User: The target is a bacterial YgiT-type zinc finger domain-containing protein.

Target sequence: MKCIVCNHGHTQPGTMTATLERADTTIVVKEVPADVCDNCGEEYLSQAISAQLLKQAEEAVKAGIQVDVRKYKSAA

Starting minibinder: GDLEEKFARLIKRLKENPSEEVLQEVAKEFSDIVEGEENVKELVEGFIKAVKDGDKDKLEELKESLAKKKIDNKLVWPFLQVLFKIALKKLKN

The two are predicted to dock like this:
């Protein structure tokens, strides 16, 4: 995809680190699959992965987690 | 393409001035561009109000709702990700 942020680069398969904050809860999810612009570095998550991250943040809030750092589990 | 350039111009304008007014203007112009995505139009109306009210919790609710909706245009989801990122950063001050 041509990058809509810089309008120069194109996205390439890569990973990113996502930080999600809800109330007093912060989770940091490492190695999240993303498309990354090869010119400006803008990181784009798929809709499905974004929904998974939001669900994990919601579950962390319900579990009373304040801070957690984890790696993204790839679905096979 | 032409749609990619339209979205890039909107994002550039927003990055240069991430004010409440520009957030609302960009969201409205985006809504007009994506005329065929009715789910997105309703979400944009909620986005504009949440930004006006400074309601971070509503923005998070809208972002979560959007992630679960069917979106046919391949550029809409990437644009919305950038839009919400900037809006939430603005309201964290």
């Amino acid at each position: 995809m041509k990058c809509i942020v810089c309008n120069h680069g194109h996205t390439q398969p890569g990973t990113m680190t996502a930080t999600l904050e809800r109330a007093d809860t912060t989770i940091v999810v490492k190695e999240v699959p993303a498309d990354v612009c090869d010119n400006c570095g803008e990181e784009y998550l798929s809709q499905a992965i974004s929904a998974q991250l939001l669900k994990q943040a919601e579950e962390a809030v319900k579990a009373g987690i304040q801070v957690d750092v984890r790696k993204y589990k790839s679905a096979a | 393409g032409d749609l990619e350039e339209k979205f890039a111009r909107l994002i550039k304008r927003l990055k240069e001035n991430p004010s409440e007014e520009v957030l609302q203007e960009v969201a409205k112009e985006f809504s007009d561009i994506v005329e065929g995505e009715e789910n997105v139009k309703e979400l944009v109306e909620g986005f504009i109000k949440a930004v006006k009210d400074g309601d971070k919790d509503k923005l998070e609710e809208l972002k979560e709702s959007l992630a679960k909706k069917k979106i046919d245009n391949k550029l809409v989801w990437p644009f919305l990700q950038v839009l919400f990122k900037i809006a939430l950063k603005k309201l964290k001050n």

Model: All structures and binding effects here are computed, not measured, and may be mistaken.

User: Binder Phe7 grazes target Ile4, and binder Pro78 rests on target Met1 and Tyr44. Should F7M with P78E be avoided?

Model: Not necessarily; the pair is predicted to be neutral, so the start remains the working design. Met7 has no lasting contact, while Glu78 keeps proline's partners, suggesting that this contact does not require the ring.

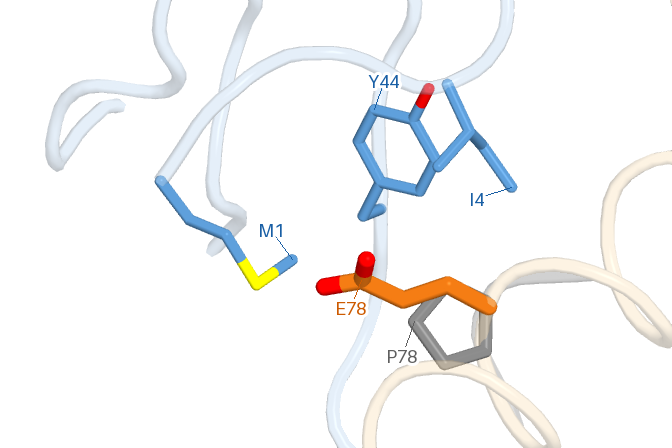
P78E near target Met1, Ile4 and Tyr44, with the old side chain gray, the new orange and the target blue. These views use one predicted model apiece and draw its polar contacts as dashes; the text follows the consensus of the predictions, so the two can differ.

User: Binder Glu5 brushes target Asn7, and binder Ile11 packs against target Ile4 and Val5. How does the E5Q, I11K mutant compare with the working design?

Model: It is predicted to bind more weakly and is dropped. No reliable bound arrangement emerges. A charged lysine against hydrophobic side chains is a plausible cause, though neither change is isolated.

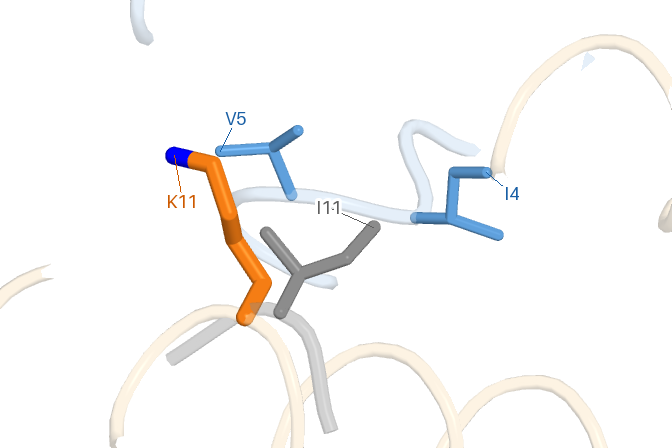
I11K beside target Ile4 and Val5.

User: Binder Ala8 touches target Ile4 and Asn7, and binder Leu75 touches target Met1. Would A8S with L75Y make binding worse or better?

Model: Better, by prediction, and this becomes the working design. Ser8 keeps alanine's contacts and hydrogen-bonds to the backbone of target Ile4, while the larger Tyr75 spans target Met1 and Ile4. Either gain could outweigh binder Phe79 losing touch with that isoleucine.

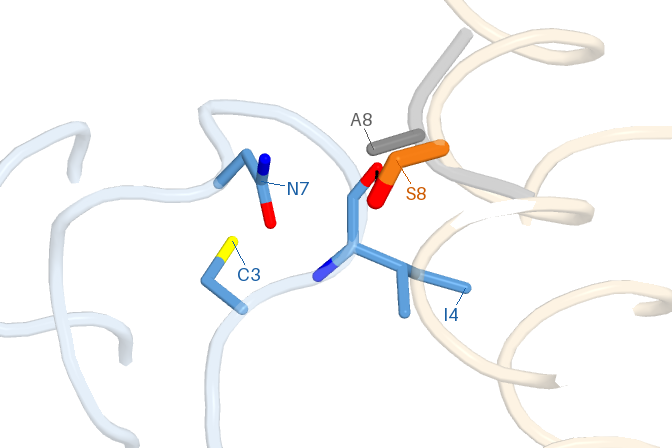
A8S beside target Cys3, Ile4 and Asn7.

User: Binder Ile71 touches target Gln47, and binder Trp77 covers target Ser46, Gln47 and Ser50. Binder Trp77 and Gln81 both hydrogen-bond to the backbone of target Leu45. Should I avoid combining I71N, W77M and Q81I?

Model: Yes, predicted binding drops sharply, so they are discarded. The complex has no dependable placement. Methionine and isoleucine side chains cannot replace those hydrogen bonds, and losing tryptophan's broad ring probably adds to the cost.

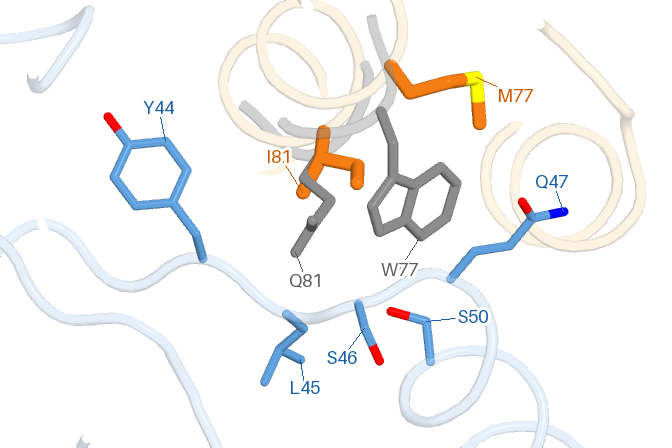
W77M and Q81I near target Tyr44, Leu45, Ser46, Gln47 and Ser50.

User: Binder Ala67 touches target Ala51 and makes a backbone hydrogen bond to target Gln47, while binder Pro78 contacts target Met1 and Tyr44. Describe how the A67I, P78A mutant binds.

Model: It is expected to bind more tightly and becomes the working design. Ile67 keeps alanine's contacts and adds target Ser50, and Ala78 keeps proline's partners. Binder Lys74 now reaches target Met1, and binder Tyr75 hydrogen-bonds to the backbone of target Lys2. Fuller packing or a more relaxed helix could explain the gain.

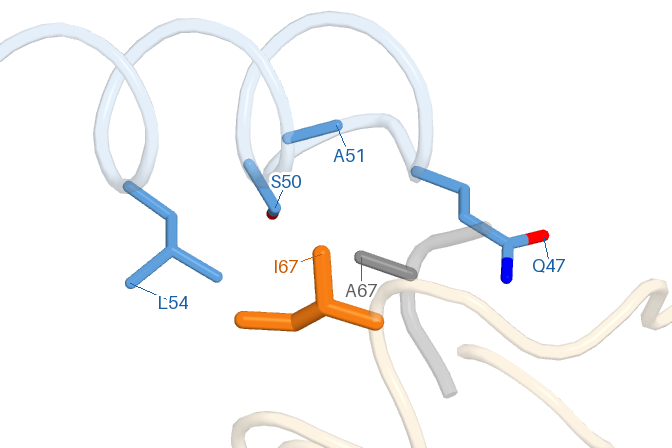
A67I near target Gln47, Ser50, Ala51 and Leu54.

User: Binder Ser8 lies against target Ile4 and Asn7, and binder Tyr75 contacts target Met1, Lys2 and Ile4. Would S8Q with Y75F hurt or help?

Model: They are predicted to hurt and are left out. Gln8 hydrogen-bonds to target Asn7, and Phe75 keeps the packing but lacks the hydroxyl that bonded to target Lys2. That loss, or the extra bulk at binder position 8, may be responsible.

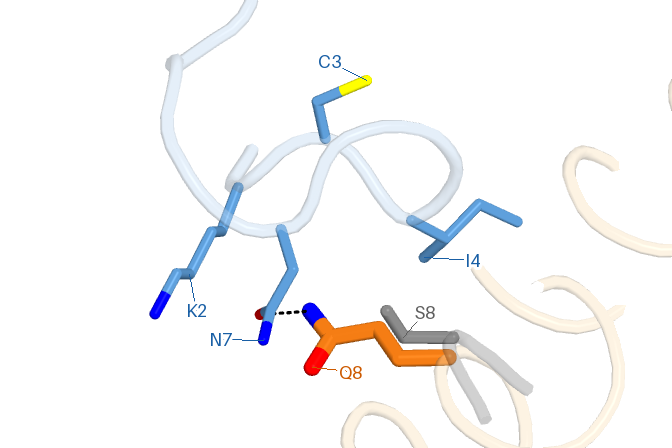
S8Q near target Lys2, Cys3, Ile4 and Asn7.

User: Binder Glu5 and Asp32 have no lasting target contact, and binder Leu66 makes a backbone hydrogen bond to target Gln47. Should E5N, D32E and L66A be avoided?

Model: No, together they boost predicted binding and join the working design. Asn5 grazes target Lys2 and Asn7, Glu32 stays clear, and Ala66 keeps the backbone bond. Binder Phe7 and Phe79 settle against target Ile4, which may help, but the changed residues' own contacts explain little.

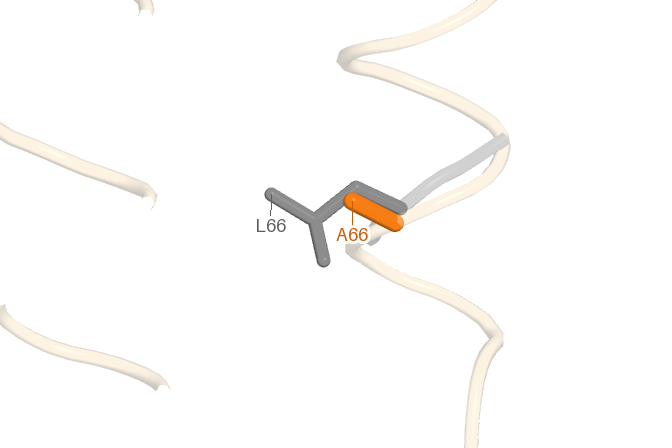
L66A, with no target residue close enough to draw.

User: Binder Glu4 skims target Lys2, Ile4 and Asn7, while binder Ile11 sits on target Ile4 and Val5. How does the E4M, I11A mutant compare?

Model: Its computed binding is weaker, so it is set aside. Met4 presses closer to glutamate's partners, but Ala11 hardly reaches its own, and the bond from binder Tyr75 to target Lys2 disappears. Reduced hydrophobic cover at binder position 11 likely outweighs any gain.

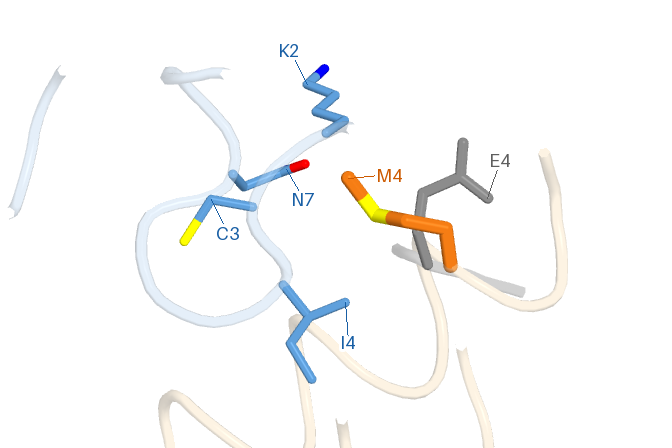
E4M near target Lys2, Cys3, Ile4 and Asn7.

User: Neither Glu38 nor Lys63 of the binder holds a target contact. Would E38K with K63E make binding worse or better?

Model: Neither, in the prediction, and the working design stands. Both new residues stay off the target, and their charge reversals cancel overall.

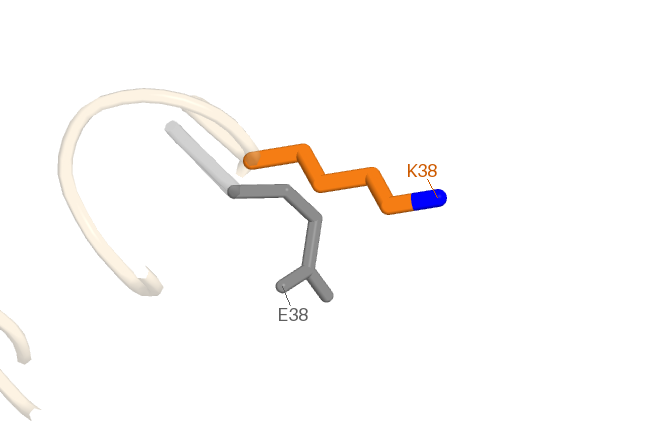
E38K, with no target residue in drawing range.

User: Binder Lys41 and Glu60 also lack steady contacts. Is K41R with E60M something to avoid?

Model: Not necessarily; the modelled effect is neutral, and they are not adopted. Arg41 and Met60 find no target partner either, which probably explains the indifference.

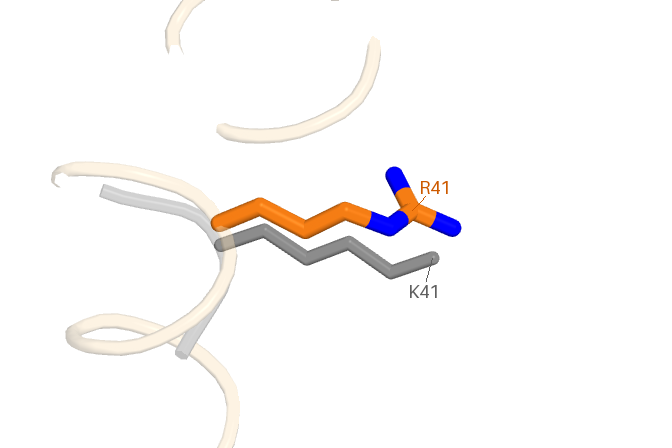
K41R, with no target residue near enough to show.

User: Binder Val82 packs against target Val5, and binder Lys85 forms a salt bridge with target Glu42. Describe how the V82G, K85E mutant binds.

Model: It is predicted to bind far more weakly and is discarded. Gly82 loses the contact, Glu85 sets negative charge beside target Glu42, and binder Gln81 loses its bond to target Leu45. Repulsion, lost packing and glycine's tendency to loosen helices could all contribute.

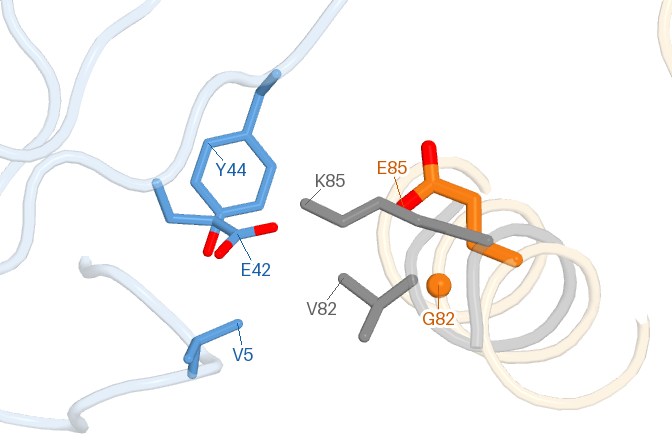
V82G and K85E near target Val5, Glu42 and Tyr44.

User: Binder Ser8 bonds to the backbone of target Ile4. Binder Glu64 pairs with target Arg22, touches target Leu54 and lies near target Glu58. Would S8D with E64L be worse or better?

Model: Much worse, by prediction, so neither is kept. Asp8 bonds to target Asn7 but gives up target Ile4, and Leu64 touches target Arg22 and Leu54 without a salt bridge. These losses apparently outweigh removing the like-charge pairing with target Glu58.

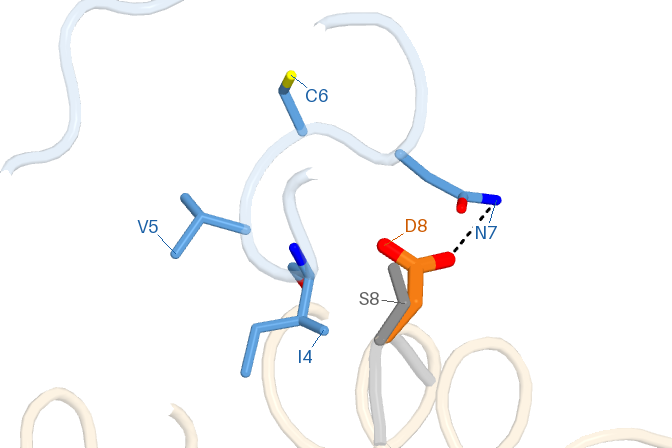
S8D near target Ile4, Val5, Cys6 and Asn7.

User: Binder Glu4 lightly touches target Lys2, Ile4 and Asn7, and binder Gln81 bonds to the backbone of target Leu45. Should E4D with Q81Y be avoided?

Model: Not necessarily; predicted binding is about level, and the working design stays. Asp4 remains peripheral. Tyr81 gives up the hydrogen bond but lies against target Tyr44 and Leu45, and binder Lys85 gains a bond to the backbone of target Glu43. These new contacts may compensate.

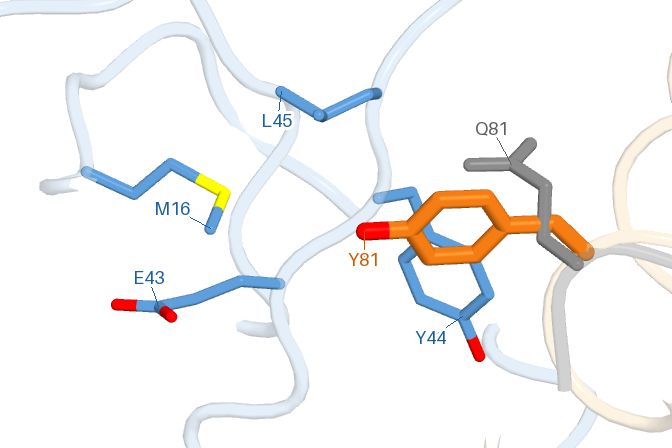
Q81Y near target Met16, Glu43, Tyr44 and Leu45.

User: Binder Ile11 covers target Ile4 and Val5, whereas binder Glu60 and Ser65 have no steady partners. How does a mutant with I11A, E60M and S65E compare?

Model: It is expected to bind more weakly and is dropped. Ala11 again only brushes the hydrophobic pair, while Met60 and Glu65 stay clear. Since both mutants carrying I11A lose ground, the shortened side chain is the likeliest cause.

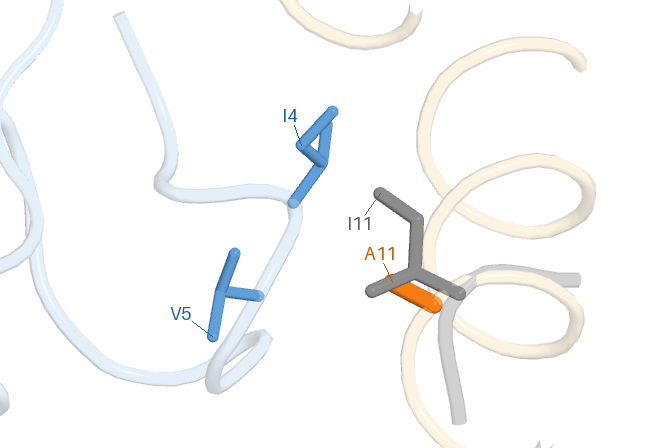
I11A beside target Ile4 and Val5.

User: Binder Phe7 touches target Ile4, binder Ser8 bonds to that residue's backbone, and binder Lys69 makes a backbone bond to target Gln47. Would F7L, S8L and K69V hurt or help?

Model: They are predicted to hurt and are not carried forward. Leu7 loses contact, Leu8 packs without the hydrogen bond, and Val69 keeps its backbone bond. Binder Ile11 and Phe79 also lose packing, so leucine at position 8 may be crowding the patch.

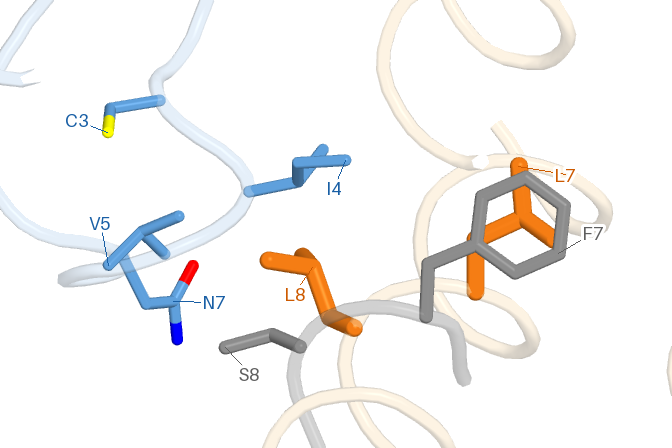
S8L and F7L near target Cys3, Ile4, Val5 and Asn7.

User: Binder Ser8 and Phe79 both contact target Ile4, the serine also touching target Asn7. Should S8P with F79N be avoided?

Model: Yes, computed binding falls steeply, and both are rejected. Pro8 loses the hydrogen bond and makes only glancing contact, while Asn79 still meets target Ile4. Proline may distort the binder's first helix, and polar asparagine probably suits isoleucine poorly.

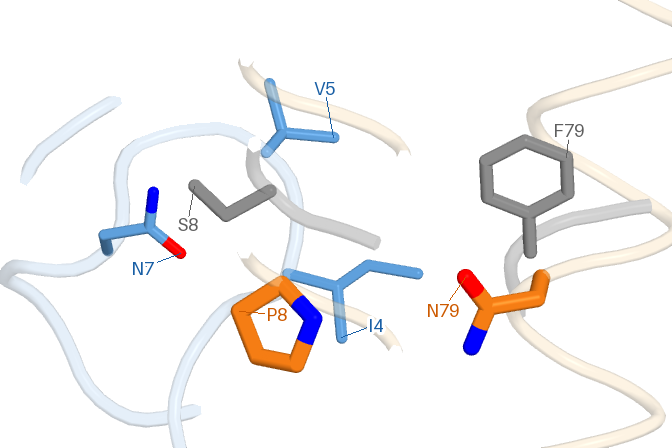
S8P and F79N near target Ile4, Val5 and Asn7.

User: Binder Ala66 bonds through its backbone to target Gln47, binder Tyr75 contacts target Met1, Lys2 and Ile4, and binder Ala78 touches target Met1 and Tyr44. Describe the mutant with A66L, Y75D and A78Q.

Model: Its predicted binding is weaker, so it is set aside. Leu66 and Gln78 keep the existing contacts, but Asp75 only skims target Met1. Replacing an aromatic ring with a short, charged group probably exposes the hydrophobic patch.

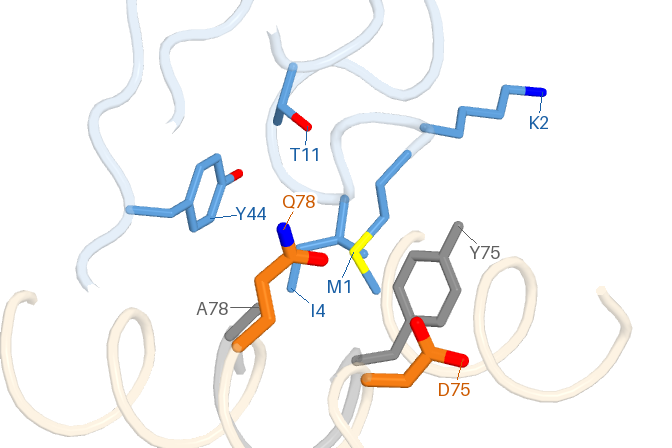
A78Q and Y75D near target Met1, Lys2, Ile4, Thr11 and Tyr44.

User: Binder Phe7 rests on target Ile4, while binder Lys63 and Lys92 have no lasting contacts. Would F7L, K63E and K92R make things worse or better?

Model: Neither, according to the prediction, and the working design holds. Leu7 loses contact, Glu63 makes none, and Arg92 grazes target Glu21. The phenylalanine seems dispensable, which points to S8L or K69V in the earlier F7L mutant.

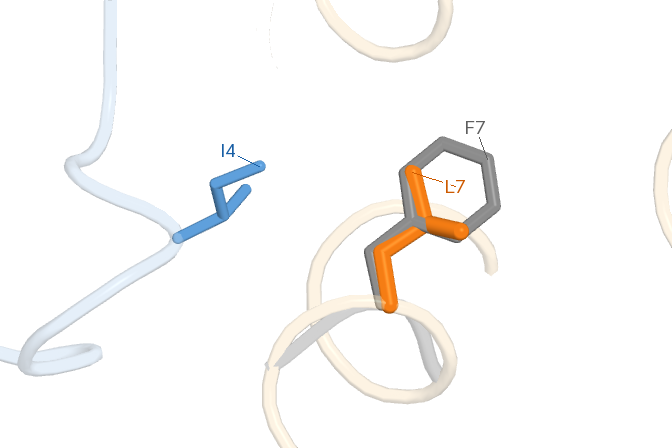
F7L near target Ile4.

User: Binder Ile11 contacts target Ile4 and Val5, and binder Tyr75 contacts target Met1, Lys2 and Ile4. Should I11F with Y75D be avoided?

Model: Yes, predicted binding drops greatly, and they are discarded. Phe11 keeps isoleucine's partners, but Asp75 loses the tight packing and hydrogen bond, and binder Ser8 shifts against target Ile4. Y75D is again suspect, and the bulky phenylalanine may compound the damage.

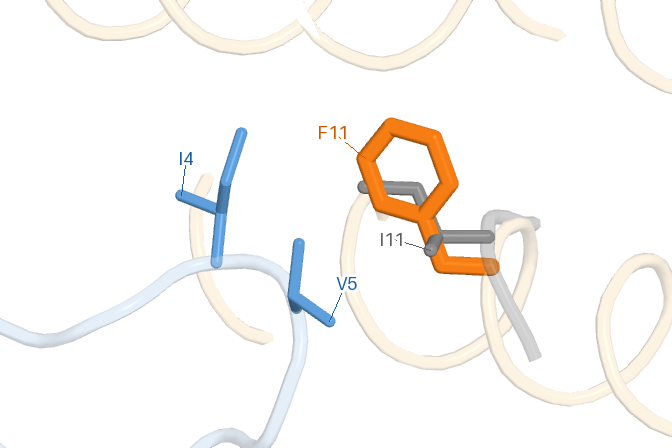
I11F beside target Ile4 and Val5.

User: Which design is best overall?

Model: The working design, carrying E5N, A8S, D32E, L66A, A67I, L75Y and P78A. It has a confidently modelled interface and is predicted to bind far better than the start.

Final sequence: GDLENKFSRLIKRLKENPSEEVLQEVAKEFSEIVEGEENVKELVEGFIKAVKDGDKDKLEELKESAIKKKIDNKYVWAFLQVLFKIALKKLKN

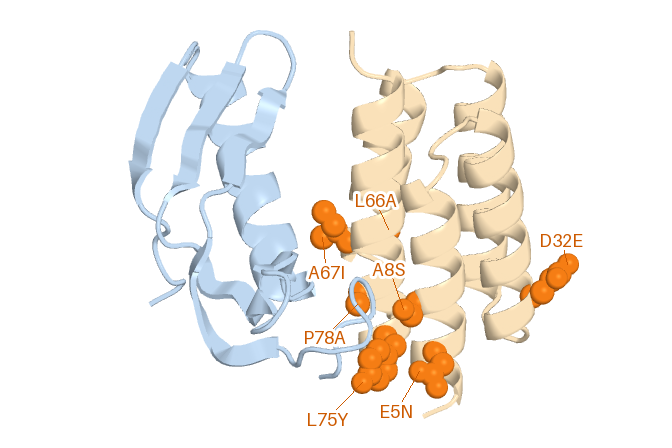
The final complex, with the target pale blue, the binder pale orange and side chains that differ from the start as orange spheres.

User: What does this target want from a binder?

Model: The predictions favor hydrophobic cover over target Met1, Ile4 and Val5, supplied by binder Ile11, Tyr75, Phe79 and Val82. They also favor a small serine at binder position 8 and tyrosine's hydroxyl at 75, both able to bond to the target backbone.

Along target Leu45 to Ala51, they favor binder Trp77 and Ile67, with backbone bonds from binder positions 66, 67 and 69 to target Gln47. Binder position 81 accepts glutamine or tyrosine, and 78 keeps its contacts with varied side chains, alanine being carried forward. Binder Glu64 and Lys85 supply charges opposite to target Arg22 and Glu42.

Because changes came in groups, individual blame remains an inference. Still, the predictions argue against larger residues or proline at binder position 8, lysine, alanine or phenylalanine at 11, aspartate at 75, glycine at 82, and giving up the tryptophan or either salt bridge.